The target is a YbjN domain-containing protein from Rikenellaceae, or possibly one domain of it.

Target sequence: MKTRITLLLLTLALLFPATTAWGADGPSAFAKRTQKEIMAYLRDAGYAPQIDEDGDILFTYQELKCYISLEDGDEGELFTKTFLLFSIPEDMTATDEVLLREAINKANEEYRMVKCYYTDTRILFMVDSWIRNASDYTSFFKLYMRGLHYASNEVMYGEE

Starting minibinder sequence: MARRRLSKDQILEVLRRARRRLRRNPDDDESLEWFRMYARLLIRALKYTGVSKEKIEELTRLLRRARDGDGYDEFGDAFERVVRS

Backbone model:
């Protein structure tokens, strides 16, 4: 059974109930415990993580706002998203989009594990991962952040 | 999808719009971030128009050191000169 938006899954929130369709039952005890362990890891690593209003972990990585969301899977695993968001200018044109799509395509081709895409309002860089415990996540955290850092620099800054 | 190569005229159009956008909000960190993004993408697009590697490196250096409106104006002026040359 895939996750269902309407009843049993959290959107990006660990607690609640602002989005009943997503968190009608709230996050599992396992998801809550895992999030706490990831938070502890981030604090020990010198970040100042907090839980944002959507229930995601929010912290600063090298001047960038970074988010970590956890969602219960169907078989006792957790789906994690580790991501950066950037605003898009309101007056982006079709010509501007040609430039952006080319840079995004190159970033997606060049950097493993990281996907990049945009919506009407945001450019997103995201690492998705299935985990069965906090150690699965924290063991690769530095690689996730390195990927996000490089991919976002490729599109946004060009700094090495 | 359509071909990704922009003409020099299209590149200038994007640059000039980005310069106007920044001039409307010159002290805004988000506007500065957007300008740097566009500038970087425009340098990349310019590589496919036959501009010399030397000119591309010059624009890259100017962008890297730009810190304020004067630096971004210097970059924009240099970029337009390179495209028109």
């Amino acid at each position: 059974m895939k996750t269902r938006i309407t009843l049993l899954l959290l959107t990006l929130a660990l607690l609640f109930p602002a989005t009943t369709a997503w968190g009608a039952d709230g996050p599992s005890a396992f998801a809550k415990r895992t999030q706490k362990e990831i938070m502890a890891y981030l604090r020990d690593a010198g970040y100042a993580p907090q839980i944002d209003e959507d229930g995601d972990i929010l912290f600063t990585y090298q001047e960038l706002k970074c988010y970590i969301s956890l969602e219960d899977g169907d078989e006792g695993e957790l789906f994690t998203k580790t991501f950066l968001l950037f605003s898009i200018p309101e007056d982006m044109t079709a010509t501007d989009e040609v430039l952006l799509r080319e840079a995004i395509n190159k970033a997606n081709e060049e950097y493993r594990m990281v996907k990049c895409y945009y919506t009407d309002t945001r450019i997103l860089f995201m690492v998705d991962s299935w985990i069965r415990n906090a150690s699965d996540y924290t063991s690769f955290f530095k690689l996730y952040m390195r990927g996000l850092h490089y991919a976002s620099n490729e599109v946004m800054y060009g700094e090495e | 999808m359509a071909r990704r190569r922009l003409s020099k005229d299209q590149i200038l159009e994007v640059l000039r719009r980005a310069r106007r956008r920044l001039r409307r909000n010159p002290d805004d960190d988000e506007s500065l971030e957007w300008f740097r993004m566009y500038a970087r993408l425009l340098i990349r697009a310019l590589k496919y128009t036959g501009v010399s590697k030397e000119k591309i490196e010059e624009l890259t250096r100017l962008l890297r050191r730009a810190r304020d409106g004067d630096g971004y104006d210097e970059f924009g002026d240099a970029f337009e000169r390179v495209v028109r040359s």

Every structure and every effect on binding described here is predicted by computation, not measured.

## Position 38

What happens with phenylalanine in place of Tyr38, on the binder's second helix?

Prediction: The mutant is expected to be a much stronger binder than the starting design, and becomes the best design so far. Tyrosine rests against the target's Asp96, while phenylalanine keeps that contact and adds Met92. The swap removes only a hydroxyl group, which suggests that a wholly nonpolar ring settles more easily beside the methionine.

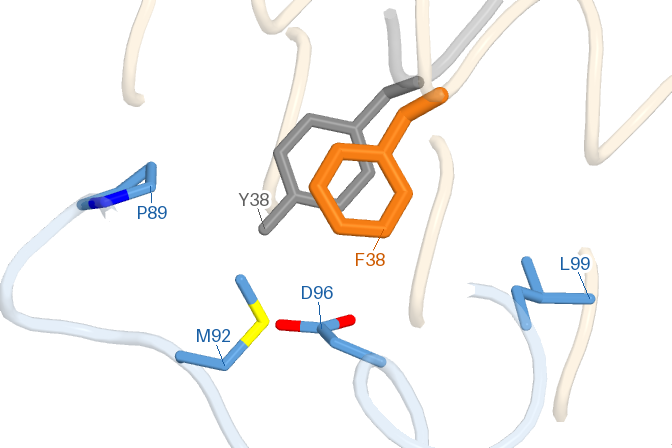
Phenylalanine (new side chain, orange) in place of Tyr38 (old side chain, gray), with the target's Pro89, Met92, Asp96 and Leu99 in blue. Each close-up shows one of several predicted models, with close polar atoms joined by dashes; the discussion ignores those that don't recur across predictions.

## Positions 14, 33 and 34

How does the binder fare with threonine in place of Val14 on its first helix, and alanine in place of Glu33 and methionine in place of Trp34 on its second?

Prediction: It is less likely to bind, by the model, and the swaps are dropped. Tryptophan hydrogen-bonds to the backbone of the target's Ser87 and covers Ile88, Pro89, Met92 and Ile123. Methionine cannot donate that bond and lies only against Pro89, Ile123 and Met156. Thr14 merely grazes the target's Thr95, where valine packed, while Ala33 keeps the target's Tyr157 and adds Met156. Losing the tryptophan is a plausible cause, but no swap is isolated.

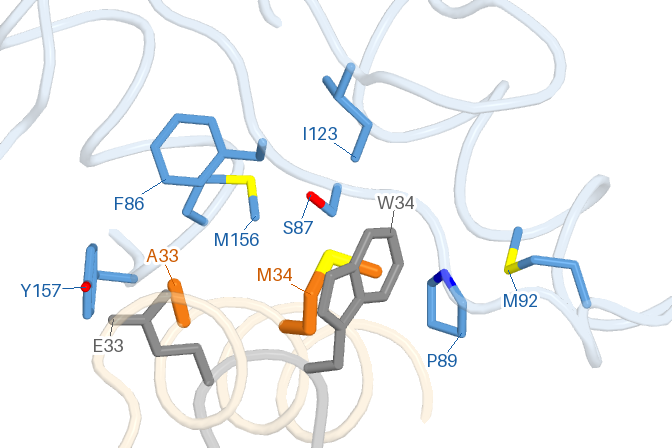
Methionine in place of Trp34 and alanine in place of Glu33, with the target's Ser87, Pro89, Met92, Ile123, Met156 and Tyr157.

## Position 6

What does phenylalanine do in place of Leu6, in the binder's N-terminal loop?

Prediction: This mutant is expected to be a far weaker binder and is set aside. Leucine lies against Thr95, Val98 and Leu99 on a target helix. With phenylalanine, the model cannot place the binder confidently, so there are no new contacts to read. The rigid ring may fit this patch less well than a branched chain.

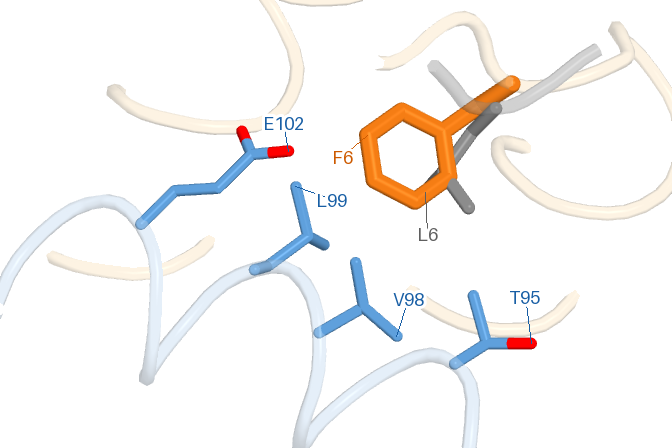
Phenylalanine in place of Leu6, with the target's Thr95, Val98, Leu99 and Glu102.

## Position 37

What follows from arginine in place of Met37, on the binder's second helix?

Prediction: A weaker binder is expected, so methionine stays. It touches the target's Val155 and Met156, whereas arginine holds only Met156. The binder's Trp34 also loses touch with the target's Met92. A charged group is probably costly among these nonpolar side chains.

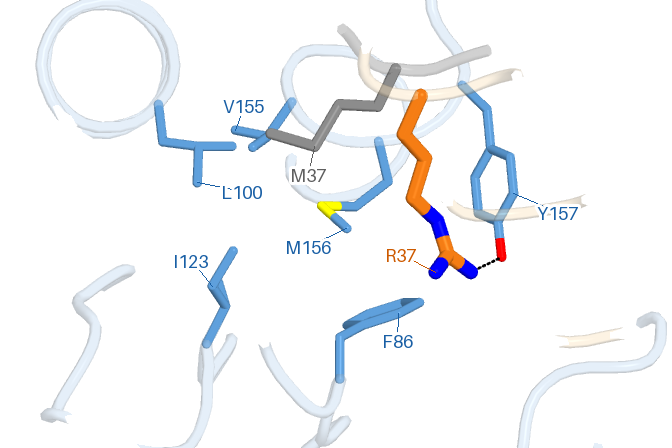
Arginine in place of Met37, with the target's Leu100, Ile123, Val155 and Met156.

## Positions 3 and 37

What about methionine in place of the binder's Arg3, in the N-terminal loop, together with phenylalanine in place of Met37?

Prediction: By the model, the mutant is more likely to bind, and both swaps enter the best design so far. Arg3 only brushes the target's Glu102, but Met3 packs against it and Leu99. Phe37 keeps the target's Val155 and Met156 and extends to Leu100 and Ala103. Both swaps add nonpolar contact, so either could be responsible.

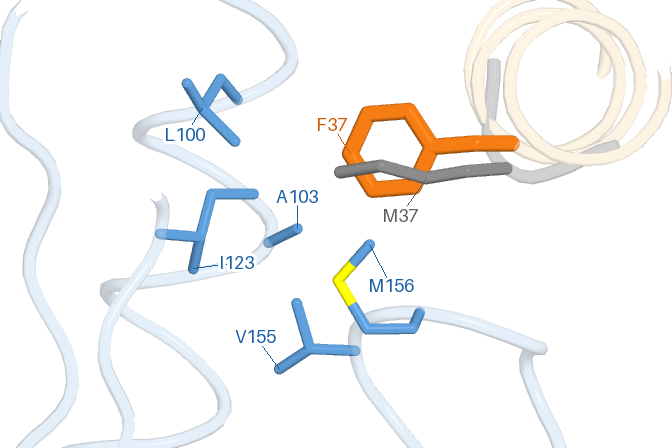
Phenylalanine in place of Met37, with the target's Leu100, Ala103, Val155 and Met156.

## Positions 17, 38 and 41

What comes of proline in place of Arg17, methionine in place of Phe38 and asparagine in place of Leu41, across the binder's first two helices?

Prediction: The mutant is far less likely to bind, by the model, and is discarded. No reliable arrangement of the complex emerges. Arg17 had formed a salt bridge with the target's Asp96 and a hydrogen bond to Thr93. Proline can make neither and tends to break helices. The other swaps remove the ring beside the target's Met92 and put a polar amide where leucine met Leu99 and Ala103. Any of them could contribute.

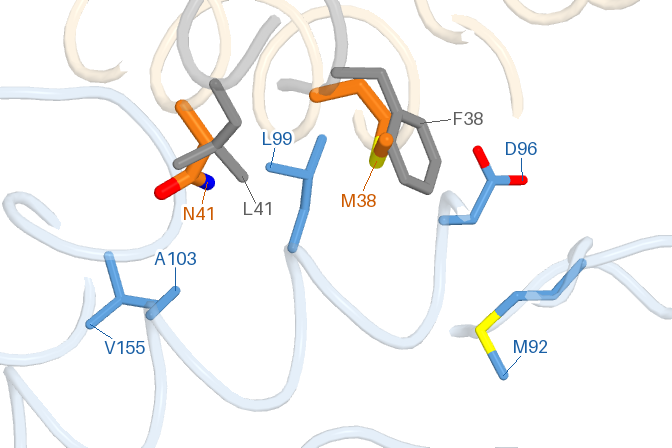
Methionine in place of Phe38 and asparagine in place of Leu41, with the target's Met92, Asp96, Leu99 and Ala103.

## Position 13

What is the effect of aspartate in place of Glu13, on the binder's first helix?

Prediction: The mutant is about as likely to bind, by the model, and Glu13 is retained. Glutamate hardly reaches the target's Thr93 and Thr95, and the shorter aspartate makes no lasting contact. There seems to be little to lose at this edge of the interface.

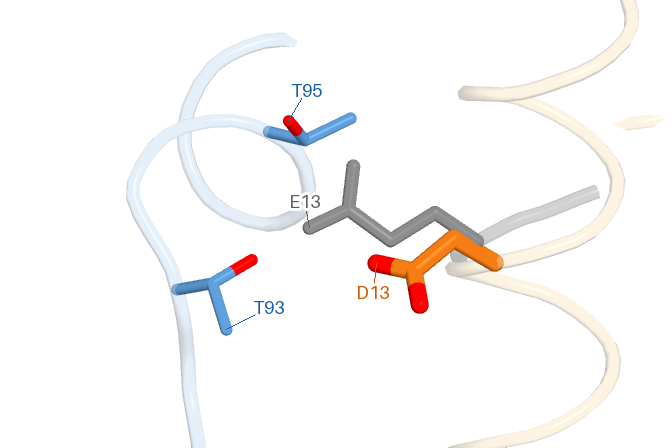
Aspartate in place of Glu13, with the target's Thr93 and Thr95.

## Position 41

How does methionine serve in place of Leu41, on the binder's second helix?

Prediction: The result is expected to be a stronger binder and is now the best design so far. Methionine keeps leucine's contacts with the target's Leu99 and Ala103 and also reaches Glu102. Nearby, the binder's Arg40 gains a hydrogen bond to the backbone of the target's Tyr157, though the binder's Phe37 slips off the target's Met156. A longer, flexible chain may follow the target helix more closely.

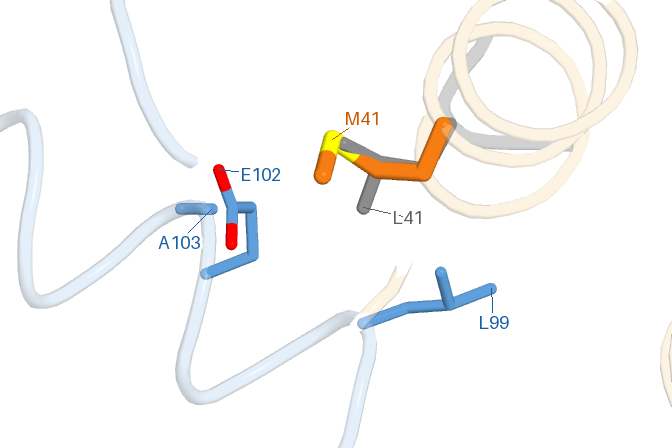
Methionine in place of Leu41, with the target's Leu99, Glu102 and Ala103.

## Position 42

And one residue along the binder, what happens with tyrosine in place of Leu42?

Prediction: A much weaker binder is expected, and leucine stays. Both side chains touch the target's Leu99, and tyrosine even adds a hydrogen bond to Asp96, so these contacts do not explain the result. The bulky ring may disturb other packing, since the binder's Leu6, Gln10 and Val14 lose contact with the target's Val98, Thr95 and Asp96, respectively, although other contacts form. An extra hydrogen bond does not guarantee a better design.

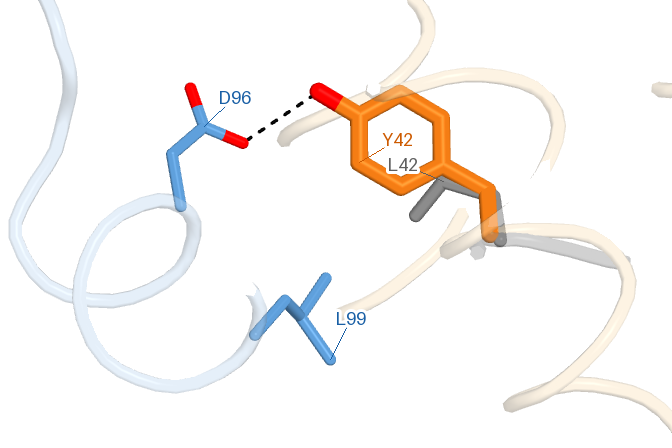
Tyrosine in place of Leu42, with the target's Asp96 and Leu99.

## Positions 6 and 34

What if the binder carries valine in place of Leu6 and tyrosine in place of Trp34?

Prediction: The model makes this mutant much less likely to bind, and neither swap is kept. The binder's position on the target becomes uncertain. Valine has less reach toward the target's Val98 and Leu99. Tyrosine is smaller than tryptophan and lacks the ring NH suited to bonding with the target's Ser87 backbone. Either loss might matter.

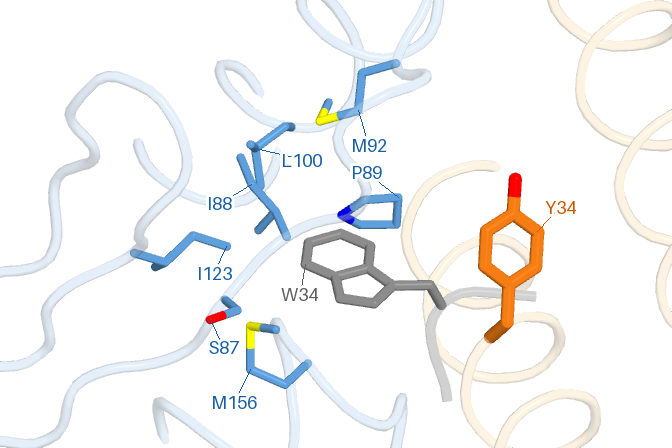
Tyrosine in place of Trp34, with the target's Ser87, Ile88, Pro89, Met92, Leu100, Ile123 and Met156.

## Position 6, glutamine

How does glutamine behave in place of the binder's Leu6?

Prediction: The mutant is expected to be a far weaker binder, so the swap is dropped. Glutamine only skims the target's Val98 and Leu99, where leucine packed, and the binder's Met3 also lets go of that Leu99. Glutamine is similar in size but polar, which suggests that the patch needs nonpolar character as well as a suitable shape.

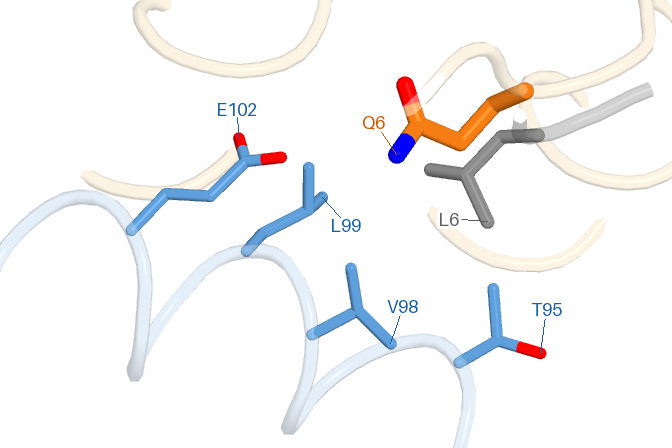
Glutamine in place of Leu6, with the target's Val98, Leu99 and Glu102.

## Positions 2, 10 and 33

What results from serine in place of Ala2, histidine in place of Gln10 and methionine in place of Glu33, in the binder's N-terminal loop, first helix and second helix?

Prediction: This mutant is more likely to bind, by the model, and carries all three swaps forward as the best design so far. Ser2 grazes the target's Val98 and His10 rests on Thr95, just as their predecessors did. Where Glu33 touched only the target's Tyr157, Met33 also meets Phe86 and Met156. That wider nonpolar contact is a likely reason, though it is not tested alone. The gain comes despite the binder's Arg21 losing its salt bridge to the target's Asp96.

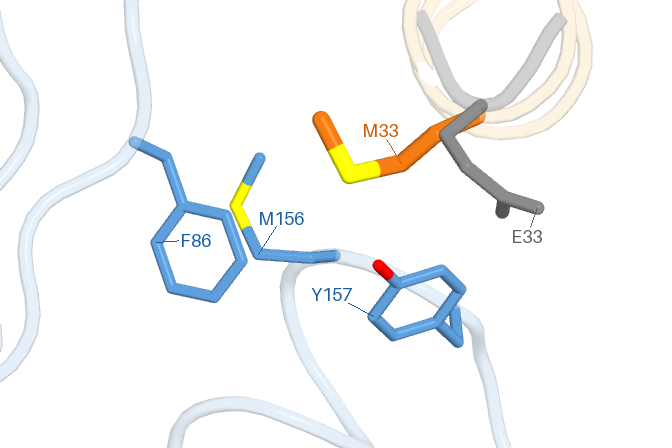
Methionine in place of Glu33, with the target's Phe86, Met156 and Tyr157.

## Position 14

What happens with isoleucine in place of Val14, on the binder's first helix?

Prediction: The mutant is expected to be neither a stronger nor a weaker binder to any clear degree, and valine remains. Isoleucine keeps the contacts with the target's Thr95 and Asp96 and adds Leu99. The site apparently has room for another carbon but gains little from it.

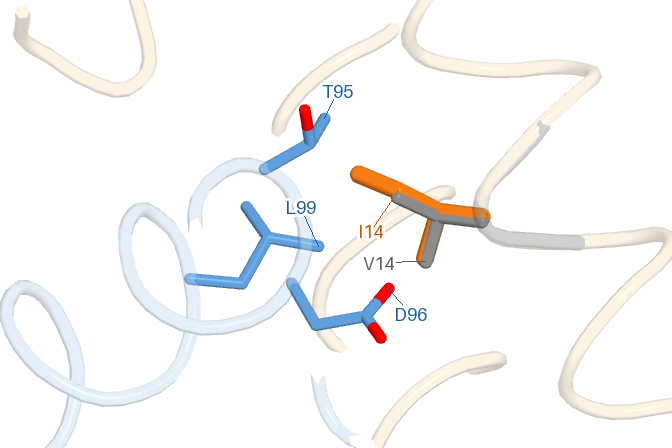
Isoleucine in place of Val14, with the target's Thr95, Asp96 and Leu99.

## Position 6, alanine

What about alanine in place of the binder's Leu6?

Prediction: By the model, it is far less likely to bind, and Leu6 is kept. Alanine gives up the target's Val98 and Leu99 and forms no persistent contact, and the binder's Met1 also leaves Val98. With smaller, polar and aromatic replacements all faring poorly, leucine's size, shape and nonpolar character seem to be needed together, perhaps to anchor the loop.

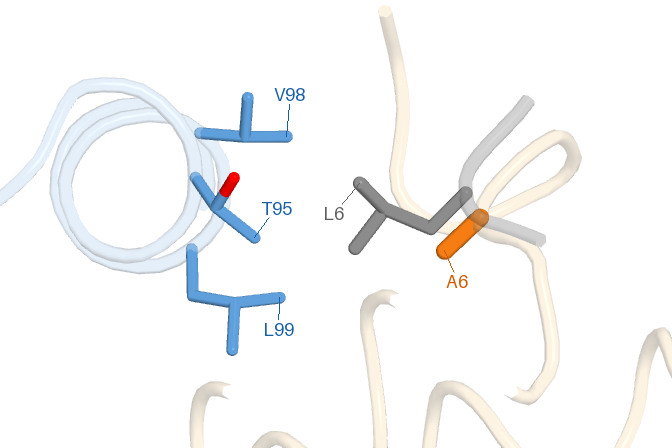
Alanine in place of Leu6, with the target's Thr95, Val98 and Leu99.

## Positions 14 and 34

How does the binder fare with histidine in place of Val14 and valine in place of Trp34?

Prediction: It is expected to be a much weaker binder, and both swaps are discarded. The model finds no trustworthy placement. Histidine brings a larger, polar ring to where valine met the target's Thr95 and Asp96. Val34 can neither span tryptophan's broad patch nor replace its hydrogen bond. Every mutant lacking Trp34 does worse, but each carries other swaps, so its importance remains an inference.

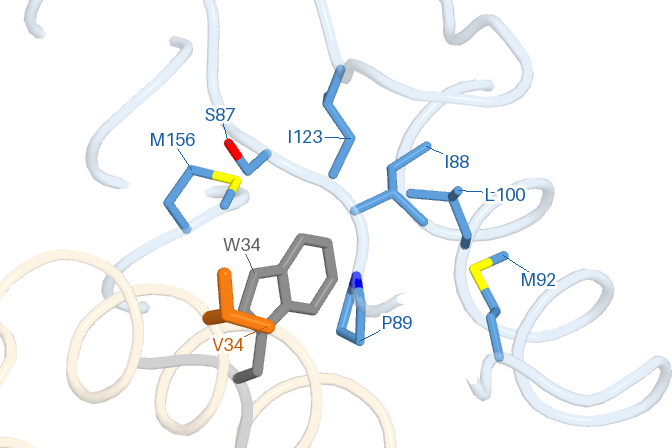
Valine in place of Trp34, with the target's Ser87, Ile88, Pro89, Met92, Leu100, Ile123 and Met156.

## Position 37, aspartate

What does aspartate do in place of the binder's Phe37?

Prediction: The mutant is much less likely to bind, by the model, and is not kept. It yields no dependable complex. Phenylalanine lay against the target's Leu100, Ala103 and Val155, and a short carboxylate there would have to shed water with little in return. Together with the arginine result, this suggests that the site disfavors either charge.

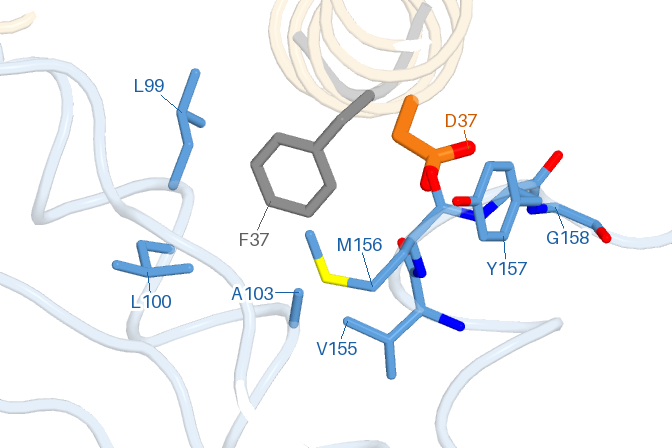
Aspartate in place of Phe37, laid onto the earlier design's pose, with the target's Leu100, Ala103, Val155 and Met156.

## What the target wants

The best design overall differs from the start by Ser2, Met3, His10, Met33, Phe37, Phe38 and Met41. It is expected to be a much stronger binder, and its interface is predicted with confidence.

Final sequence: MSMRRLSKDHILEVLRRARRRLRRNPDDDESLMWFRFFARMLIRALKYTGVSKEKIEELTRLLRRARDGDGYDEFGDAFERVVRS

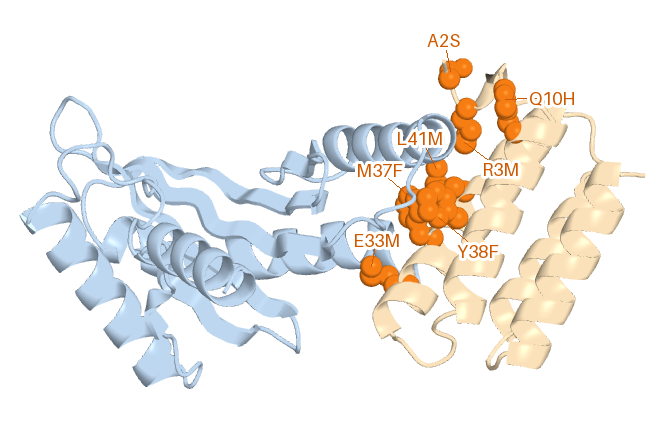
The whole final complex, with the target pale blue, the binder pale orange and the side chains that differ from the start as orange spheres.

The predictions favor nonpolar cover for the target helix running from Thr95 to Ala103, especially around Leu99. On the binder, that means leucine at 6 and 42, phenylalanine at 38, methionine at 41, and valine or isoleucine at 14. Phenylalanine at 37 and methionines at 3 and 33 extend the cover, though each was adopted alongside other swaps.

The favored designs all keep the binder's Trp34, which in the final design joins broad packing to a hydrogen bond with the target's Ser87 backbone. Charged side chains have specific partners there: the binder's Arg17 and Arg21 pair with the target's Asp96 and Asp91, and its Arg40 bonds to the target's backbone at Val155 and Tyr157.

The predictions argue against replacing the binder's Leu6, placing a charge at 37, or putting tyrosine at 38 or 42. Less directly, they caution against giving up Trp34, or introducing proline at 17 or a polar side chain at 14 or 41.